User: The target is a YhcH/YjgK/YiaL family protein from the FCB group.

Target sequence: MENPVAKTIGTCERKRVVMIKDSVANVDLYSSVSRRLSGALSYLKTVSADMFEEETVEIEGQDVYAMHQLYETKSEEGRLYESHVTYIDVQYVLRGSEVIRVRDAGDLDVTTAYNAENDVTLYQLDDGTDVQLVSGDFVVLFPHDAHVPQLQTDRPSQVKKIVIKVRV

Starting minibinder sequence: RRVRFSRREFFLRKARRFLRWLRKNNGAPEDADIFLQYFFQNGGSFASKFKDYDEFKAFILEALQ

Predicted starting complex, target first:
């Protein structure tokens, strides 16, 4: 019964990644964490790939709104990390697959300072944790979770994505 | 409740807001180019209509005149 216990990992020298990754099948696990986040996750269960249109839908006014996006994934060349202050991102892959690279914004070099009108800070590309999302997967990206979305896995492919902005 | 903006209108609004903000805050011209490249890389099906970034940039700047 000798166990050094695990908590060596909790030291300050390790980078923190606080994002959540899960499947839409498990959204009920989050129902009591935050009313706005719960509403956002519940919305994901209502969207069909067959009737998908590029549009923005207000779930709860400007406090919670969804952007329906259609795009082809691409390589990281020319890409930047981004982060947001006013909103948390819920990014959900309805159809297709992509990689989102994530890293603590505090570890990145800012290239464009925070713009309040667009709620975005941009950072120079760097390494990070590559998170693969397939149909049915979502991530929750908090303000310090800087990310590079829409990255290809092996080659460019079409994605139907829902990004929900949840006001902090 | 439903959004009434096309992807073109959406991106033009964001680009216009950014450029206005940049001018008010004495931002460098290269910051505008970095942000427009960001829009191009994240523009999805709208951005795909353009041959390259230079064509996209010219379109946005002309539309915002």
């Amino acid at each position: 019964m000798e166990n050094p216990v695990a908590k060596t990992i909790g030291t300050c020298e390790r980078k923190r990644v606080v994002m959540i990754k899960d499947s839409v099948a498990n959204v009920d696990l989050y129902s009591s964490v935050s009313r706005r986040l719960s509403g956002a996750l519940s919305y994901l269960k209502t969207v069909s790939a067959d009737m998908f249109e590029e549009e923005t839908v207000e779930i709860e006014g400007q406090d919670v709104y969804a952007m329906h996006q259609l795009y082809e994934t691409k390589s990281e060349e020319g890409r930047l990390y981004e982060s947001h202050v006013t909103y948390i991102d819920v990014q959900y892959v309805l159809r297709g697959s992509e990689v989102i690279r994530v890293r603590d914004a505090g570890d990145l070099d800012v290239t464009t300072a925070y713009n309040a009108e667009n709620d975005v800070t941009l950072y120079q590309l760097d390494d990070g944790t590559d998170v693969q999302l397939v149909s049915g997967d979502f991530v929750v990206l908090f303000p310090h979770d800087a990310h590079v979305p829409q990255l290809q896995t092996d080659r460019p492919s079409q994605v139907k994505k829902i990004v929900i902005k949840v006001r902090v | 409740r439903r959004v009434r903006f096309s992807r073109r209108e959406f991106f033009l609004r964001k680009a216009r807001r950014f450029l206005r903000w940049l001018r008010k805050n004495n931002g460098a011209p290269e910051d505008a180019d970095i942000f427009l490249q960001y829009f191009f890389q994240n523009g999805g099906s709208f951005a795909s209509k353009f041959k390259d970034y230079d064509e996209f940039k010219a379109f946005i700047l002309e539309a915002l005149q």

Model: All structures and outcomes here are computed predictions, untested by experiment.

User: Does Tyr38→Asn in the binder weaken binding?

Model: Not weaker, just equivalent in the prediction. The starting design has no reliable placement on the target. Asn38, in the binder's second helix, rests against target Leu122, but the contact brings no clear gain, so the starting design remains the baseline.

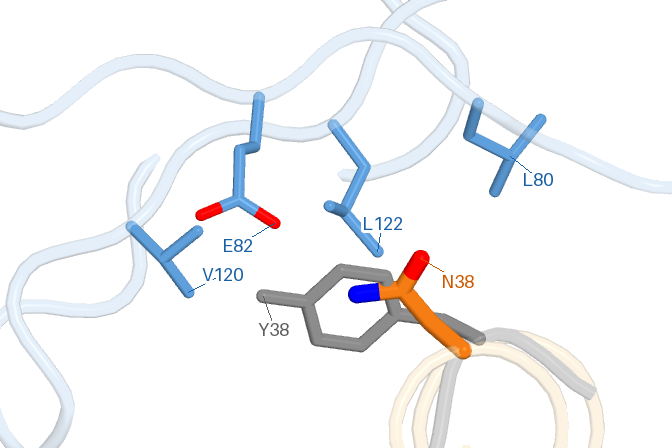
Tyr38→Asn, with the old side chain gray, the new one orange, and target Leu80, Glu82, Val120 and Leu122 blue. These views use one predicted model apiece and draw its polar contacts as dashes; the discussion ignores those that don't recur across predictions.

User: Determine whether binding rises after Asn42→Glu.

Model: No, predicted binding stays flat. The second helix gains a negative charge, but the binder's placement remains uncertain, and the replacement is dropped.

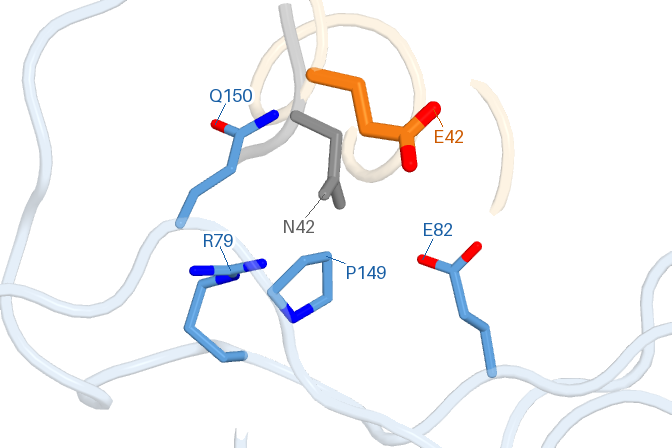
Asn42→Glu with target Arg79, Glu82, Pro149 and Gln150.

User: Is Phe35→Leu + Tyr38→Met deleterious to binding?

Model: Yes, it is predicted to be deleterious. Two aromatic rings in the second helix give way to smaller hydrophobic side chains. Neither version docks convincingly, so contacts cannot explain the decline. The baseline stands.

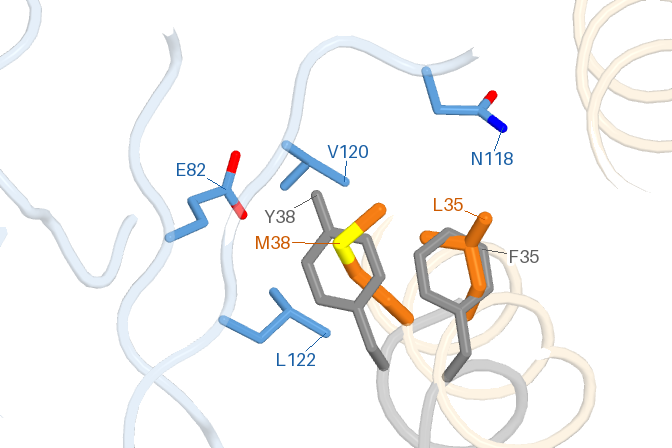
Phe35→Leu + Tyr38→Met with target Glu82, Asn118, Val120 and Leu122.

User: What is the expected affinity change for Arg2→Lys + Phe40→Tyr?

Model: None to speak of. Lys2 keeps the positive charge in the binder's opening loop and lies against target Val57, while Tyr40 in the second helix finds no lasting partner. Neither is kept.

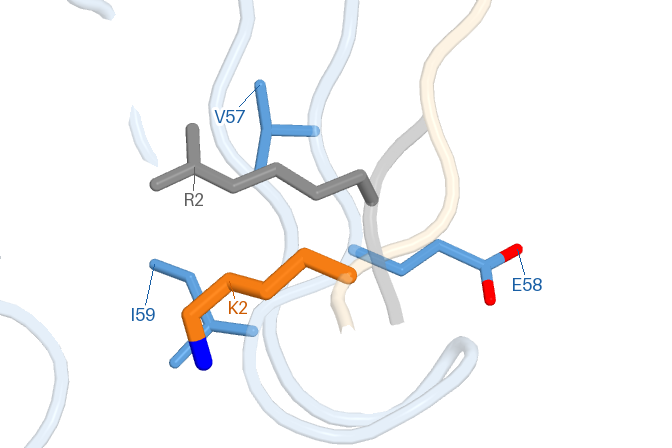
Arg2→Lys with target Val57, Glu58 and Ile59, the old binder overlaid on the new pose.

User: Choose one label for Ile34→Thr: beneficial, detrimental, or neutral.

Model: Neutral, as modelled. A smaller, more polar side chain in the second helix leaves the docking unresolved, and the baseline is unchanged.

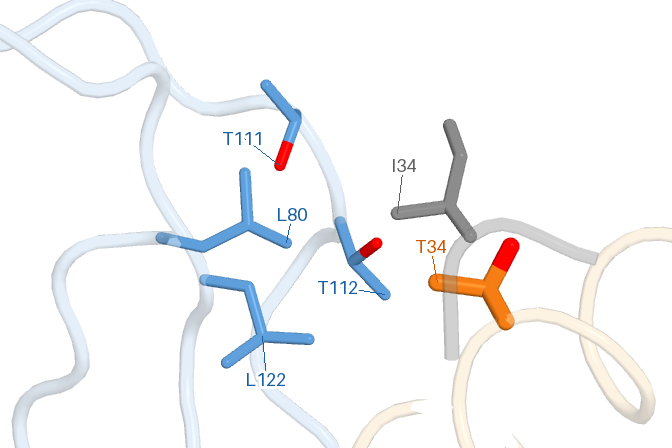
Ile34→Thr with target Leu80, Thr111, Thr112 and Leu122.

User: Might Val3→Lys + Trp21→Tyr make this a weaker binder?

Model: Not weaker, just equivalent by prediction. With an added charge in the opening loop and a smaller ring in the first helix, the binder still has no settled position. The pair is set aside.

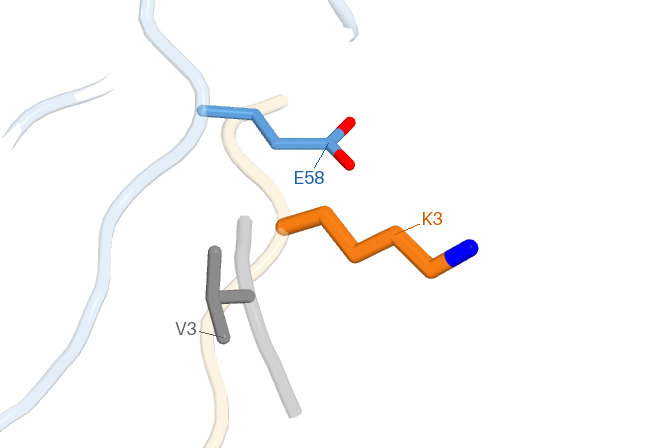
Val3→Lys with target Glu58, the old binder overlaid on the new pose.

User: Determine whether binding rises after Phe18→Ile + Ser45→Gly.

Model: No, computed binding stays flat. Ile18 in the first helix grazes target Asn118. Gly45 in the third helix hydrogen-bonds through its backbone to target Glu54 and the backbone of Leu70. These contacts give no clear advantage over the unplaced baseline, which stays.

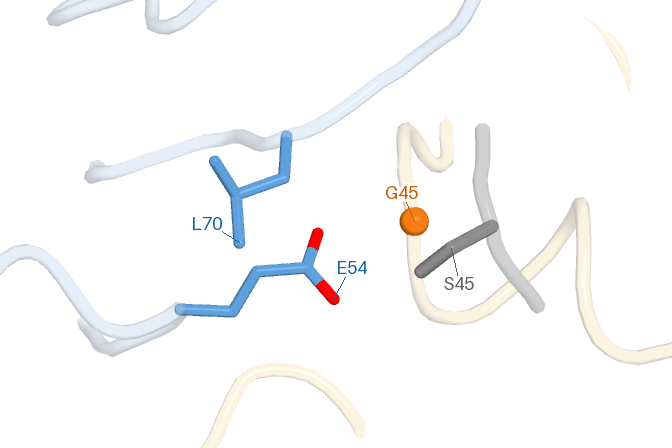
Ser45→Gly with target Glu54 and Leu70.

User: Is Phe18→Gln deleterious to binding?

Model: No, it is predicted to be neutral. Trading this first-helix ring for a polar amide yields no dependable interface to interpret, and it is not carried forward.

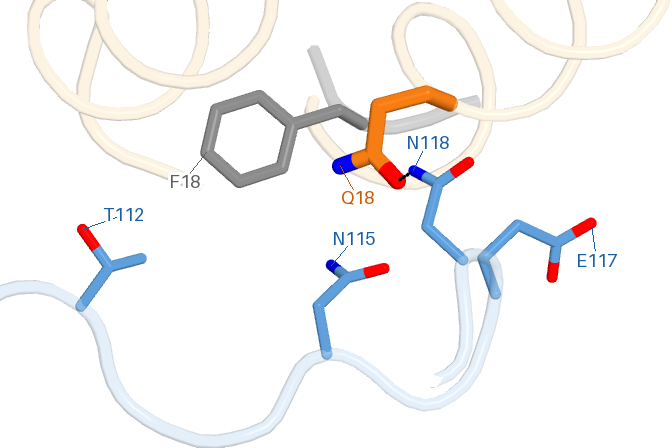
Phe18→Gln with target Thr112, Asn115, Glu117 and Asn118.

User: What is the expected affinity change for Val3→Lys + Asn42→Lys?

Model: An increase, and this design becomes the baseline. The previously unplaced binder now has defined contacts. Its Lys3 lies against target Glu58, their backbones hydrogen-bonded, while its Lys42 forms a salt bridge with target Glu82 and nestles against Pro149 and Gln150.

Charge pairing with Glu82 is a plausible reason, since neither asparagine nor glutamate at binder position 42 can supply it. However, neither lysine is tested alone, so the gain belongs to the pair.

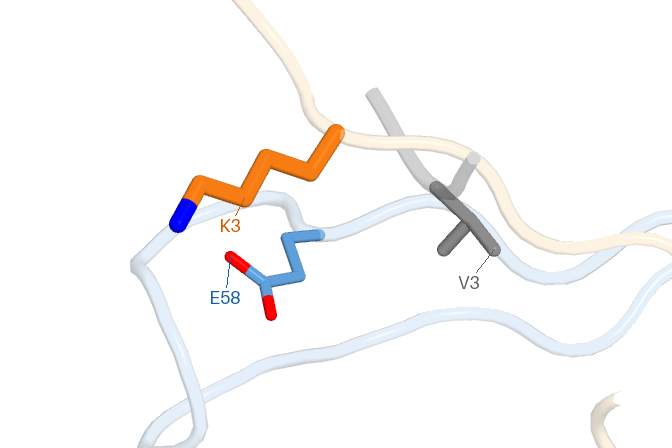
Val3→Lys beside target Glu58, with the old binder superimposed on the new pose.

User: Choose one label for Arg17→Lys: beneficial, detrimental, or neutral.

Model: Neutral in the prediction. Arg17 in the first helix rests against target Glu117, whereas the shorter lysine only brushes Glu117 and Asn118. Binder Phe18 gains contact with target Asn115, which, with the preserved charge, may compensate. The baseline keeps arginine.

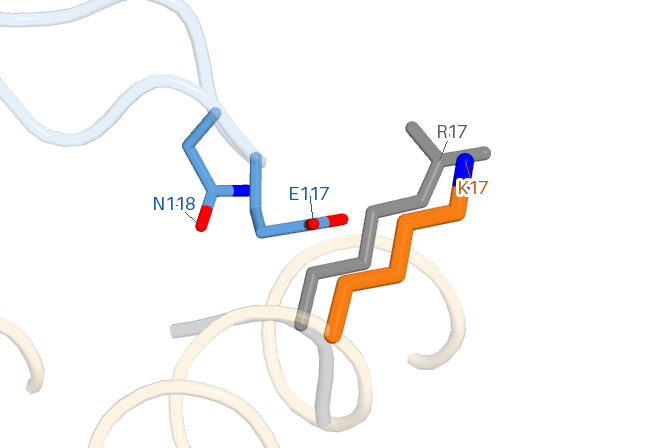
Arg17→Lys with target Glu117 and Asn118.

User: Does Lys3→Trp + Phe5→Leu make the binder weaker?

Model: Not weaker; predicted binding is equivalent. In the opening loop, Trp3 still lies against target Glu58, with a different hydrogen bond replacing the backbone pairing. Leu5 loses Phe5's backbone bond to target Thr56 and its contacts with Thr56 and Glu58.

Binder Arg4 trades target Val57 for a salt bridge with Glu53, binder Phe10 leaves target Thr56, and binder Phe18 meets target Asn115. Gains and losses may cancel, and the baseline stays.

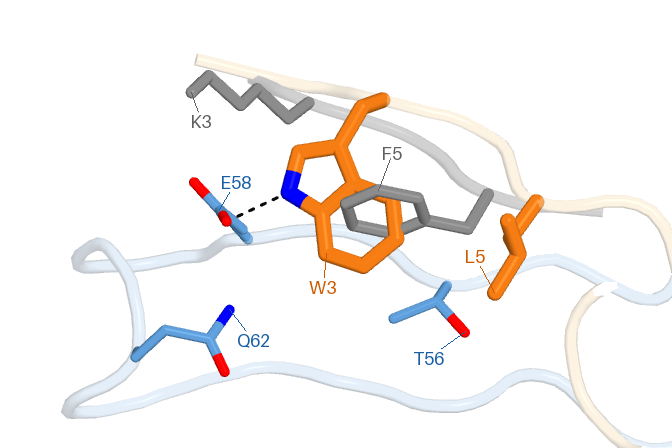
Lys3→Trp + Phe5→Leu with target Thr56, Glu58 and Gln62.

User: Determine whether binding rises after Phe5→Met + Phe39→Leu.

Model: Yes, predicted binding rises, and both replacements enter the baseline. Yet neither new residue holds a consistent contact: Met5 gives up Phe5's hold on target Thr56 and Glu58, and Leu39 in the second helix loses a faint touch on target Asn118. Also lost are binder Lys3's backbone bond to target Glu58 and the contacts of binder Arg4 and Phe10 with target Val57 and Thr56.

Meanwhile, binder Phe18 settles against target Thr112 and Asn115, and binder Lys42 against target Glu82. Removing the rings may let the helices seat better, but the contacts do not clearly explain the gain.

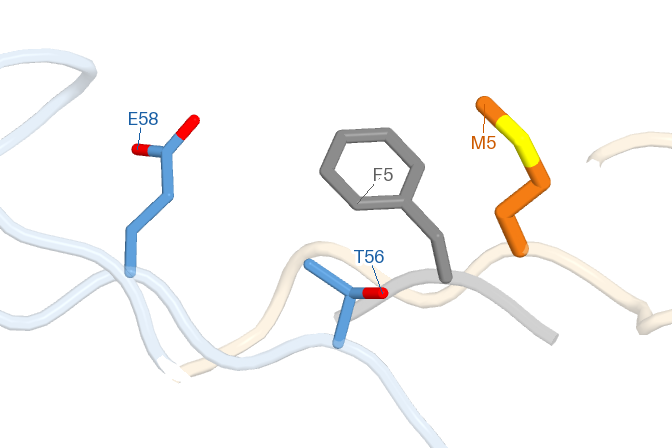
Phe5→Met with target Thr56 and Glu58.

User: Is Asp33→Glu deleterious to binding?

Model: No, it is neutral as modelled. Neither acid at this second-helix position engages the target consistently, which probably explains the indifference. Binder Trp21 picks up contact with target Glu117, but the replacement is not kept.

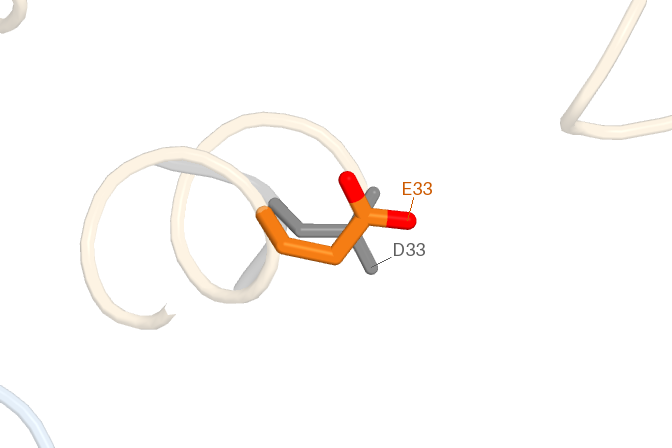
Asp33→Glu, with no target residue near enough to be drawn.

User: What is the expected affinity change for Trp21→Tyr + Lys42→His?

Model: A large decrease, so the baseline holds. Binder Trp21 rests on target Asn115, whereas the smaller tyrosine only skims Tyr114 and Asn115. Binder His42 touches target Pro149 and has a hydrogen bond to Glu82 in place of the salt bridge. Binder Gln41 gains hydrogen bonds to target Gly78 and Arg79, while binder Arg7 loses its salt bridge to target Glu54.

Histidine is mostly uncharged at neutral pH, so lost charge pairing with Glu82 is a likely contributor, though the two replacements are not separated.

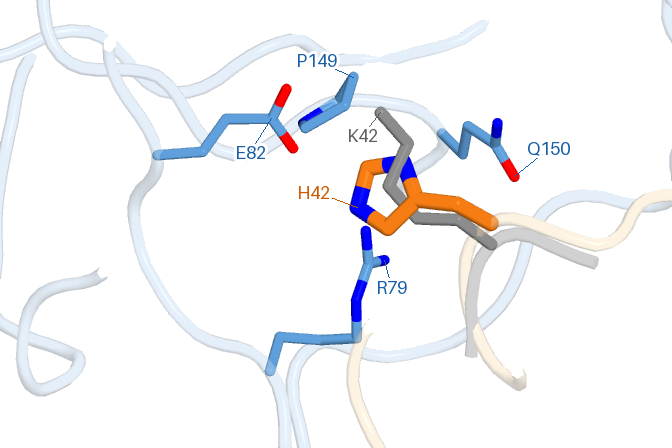
Lys42→His with target Arg79, Glu82, Pro149 and Gln150.

User: Choose one label for Arg17→Tyr + Ile34→Leu: beneficial, detrimental, or neutral.

Model: Detrimental, by a large predicted margin. Binder Arg17 lies along target Glu117 and hydrogen-bonds to its backbone, while tyrosine merely grazes Glu117 and Asn118. Binder Leu34, like isoleucine, only brushes the target around Leu80 and Thr112.

New contacts from binder Arg2, Lys3 and Trp21 to target Tyr43, Glu58 and Glu117, respectively, do not rescue the design. Losing a positive charge beside Glu117 may matter, since lysine is tolerated there, but leucine could share the blame. Both replacements are dropped.

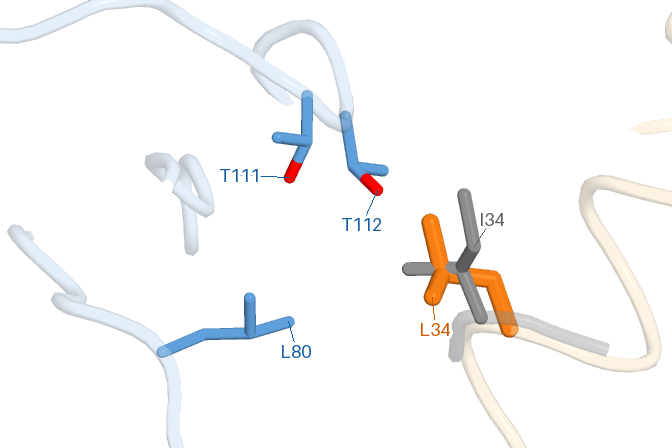
Ile34→Leu with target Leu80, Thr111 and Thr112.

User: Might Ile34→His + Lys42→Ile make this a weaker binder?

Model: Yes, a far weaker one in the prediction. Binder His34 exchanges light touches on target Leu80 and Thr112 for firmer contact with Thr111, and binder Tyr38 gains target Val120. But binder Ile42 cannot form the salt bridge and scarcely reaches target Glu82 and Gln150. This again suggests, without isolating it, that the charge matters. The baseline stays.

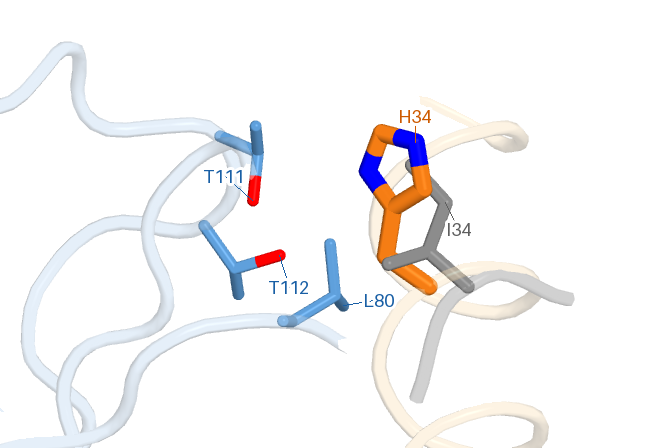
Ile34→His with target Leu80, Thr111 and Thr112.

User: Determine whether binding rises after Phe10→Trp.

Model: Yes, predicted binding rises greatly, making this the baseline. Both rings sit against target Met67 from the first helix, and the broader indole may cover that hydrophobic side chain better.

Elsewhere, binder Arg17 gains contact with target Asn118, and binder Lys42 and Ser45 make backbone hydrogen bonds to target Gln150 and Glu54. Binder Arg7 loses its salt bridge with Glu54, and Lys42 sits less snugly against target Glu82 while keeping that salt bridge. The single replacement earns the credit, perhaps partly by reseating the interface.

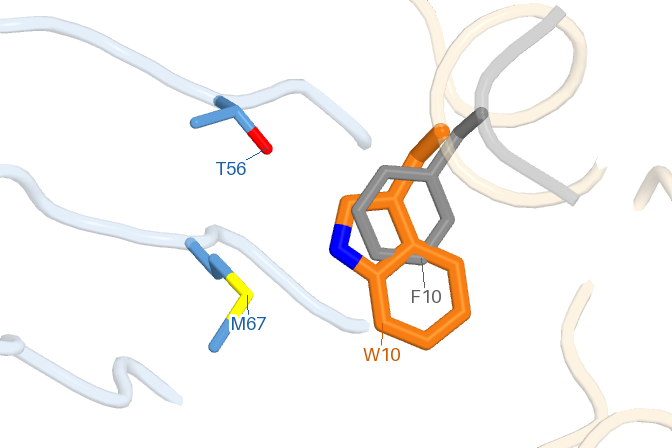
Phe10→Trp with target Thr56 and Met67.

User: Which design is best overall, and what does this target want?

Model: The best carries Val3→Lys + Phe5→Met + Phe10→Trp + Phe39→Leu + Asn42→Lys. It is predicted to bind far better than the start, with a confidently modelled interface.

Its sequence: RRKRMSRREWFLRKARRFLRWLRKNNGAPEDADIFLQYLFQKGGSFASKFKDYDEFKAFILEALQ

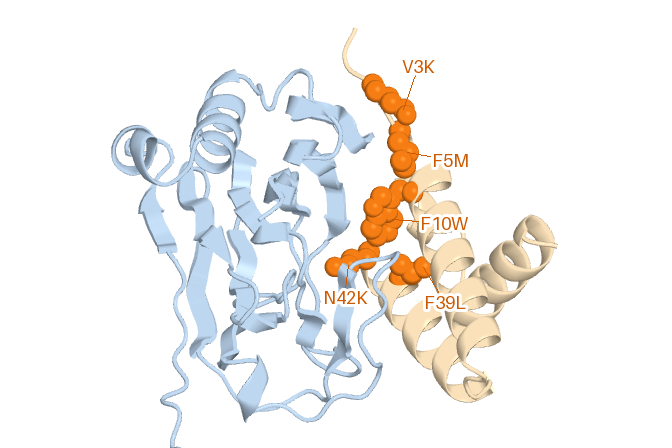
The final complex, with the target pale blue, the binder pale orange and side chains that differ from the start as orange spheres.

The predictions favor an opening loop running along the target strand from Glu55 to Glu58. In the final model, binder Lys3 and Met5 do pair backbones with target Glu58 and Thr56, bonds not seen when Met5 first enters, and binder Arg4 forms a salt bridge with target Glu55. Side-chain identity at positions 3 and 5 appears fairly flexible.

On the first helix, the clearest preference is tryptophan at position 10 against target Met67. Positive Arg17 and Arg20 engage target Glu117, while aromatic Phe18 and Trp21 cover the target loop around Asn115. Further along, the predictions favor lysine at position 42 opposite target Glu82, supported by hydrogen bonds from binder Tyr38, Gln41 and Ser45 to target Glu82, Lys74 and Glu54.

They chiefly disfavor removing the positive charge at binder position 17 or 42: every large predicted loss includes such a change, although always alongside a second replacement.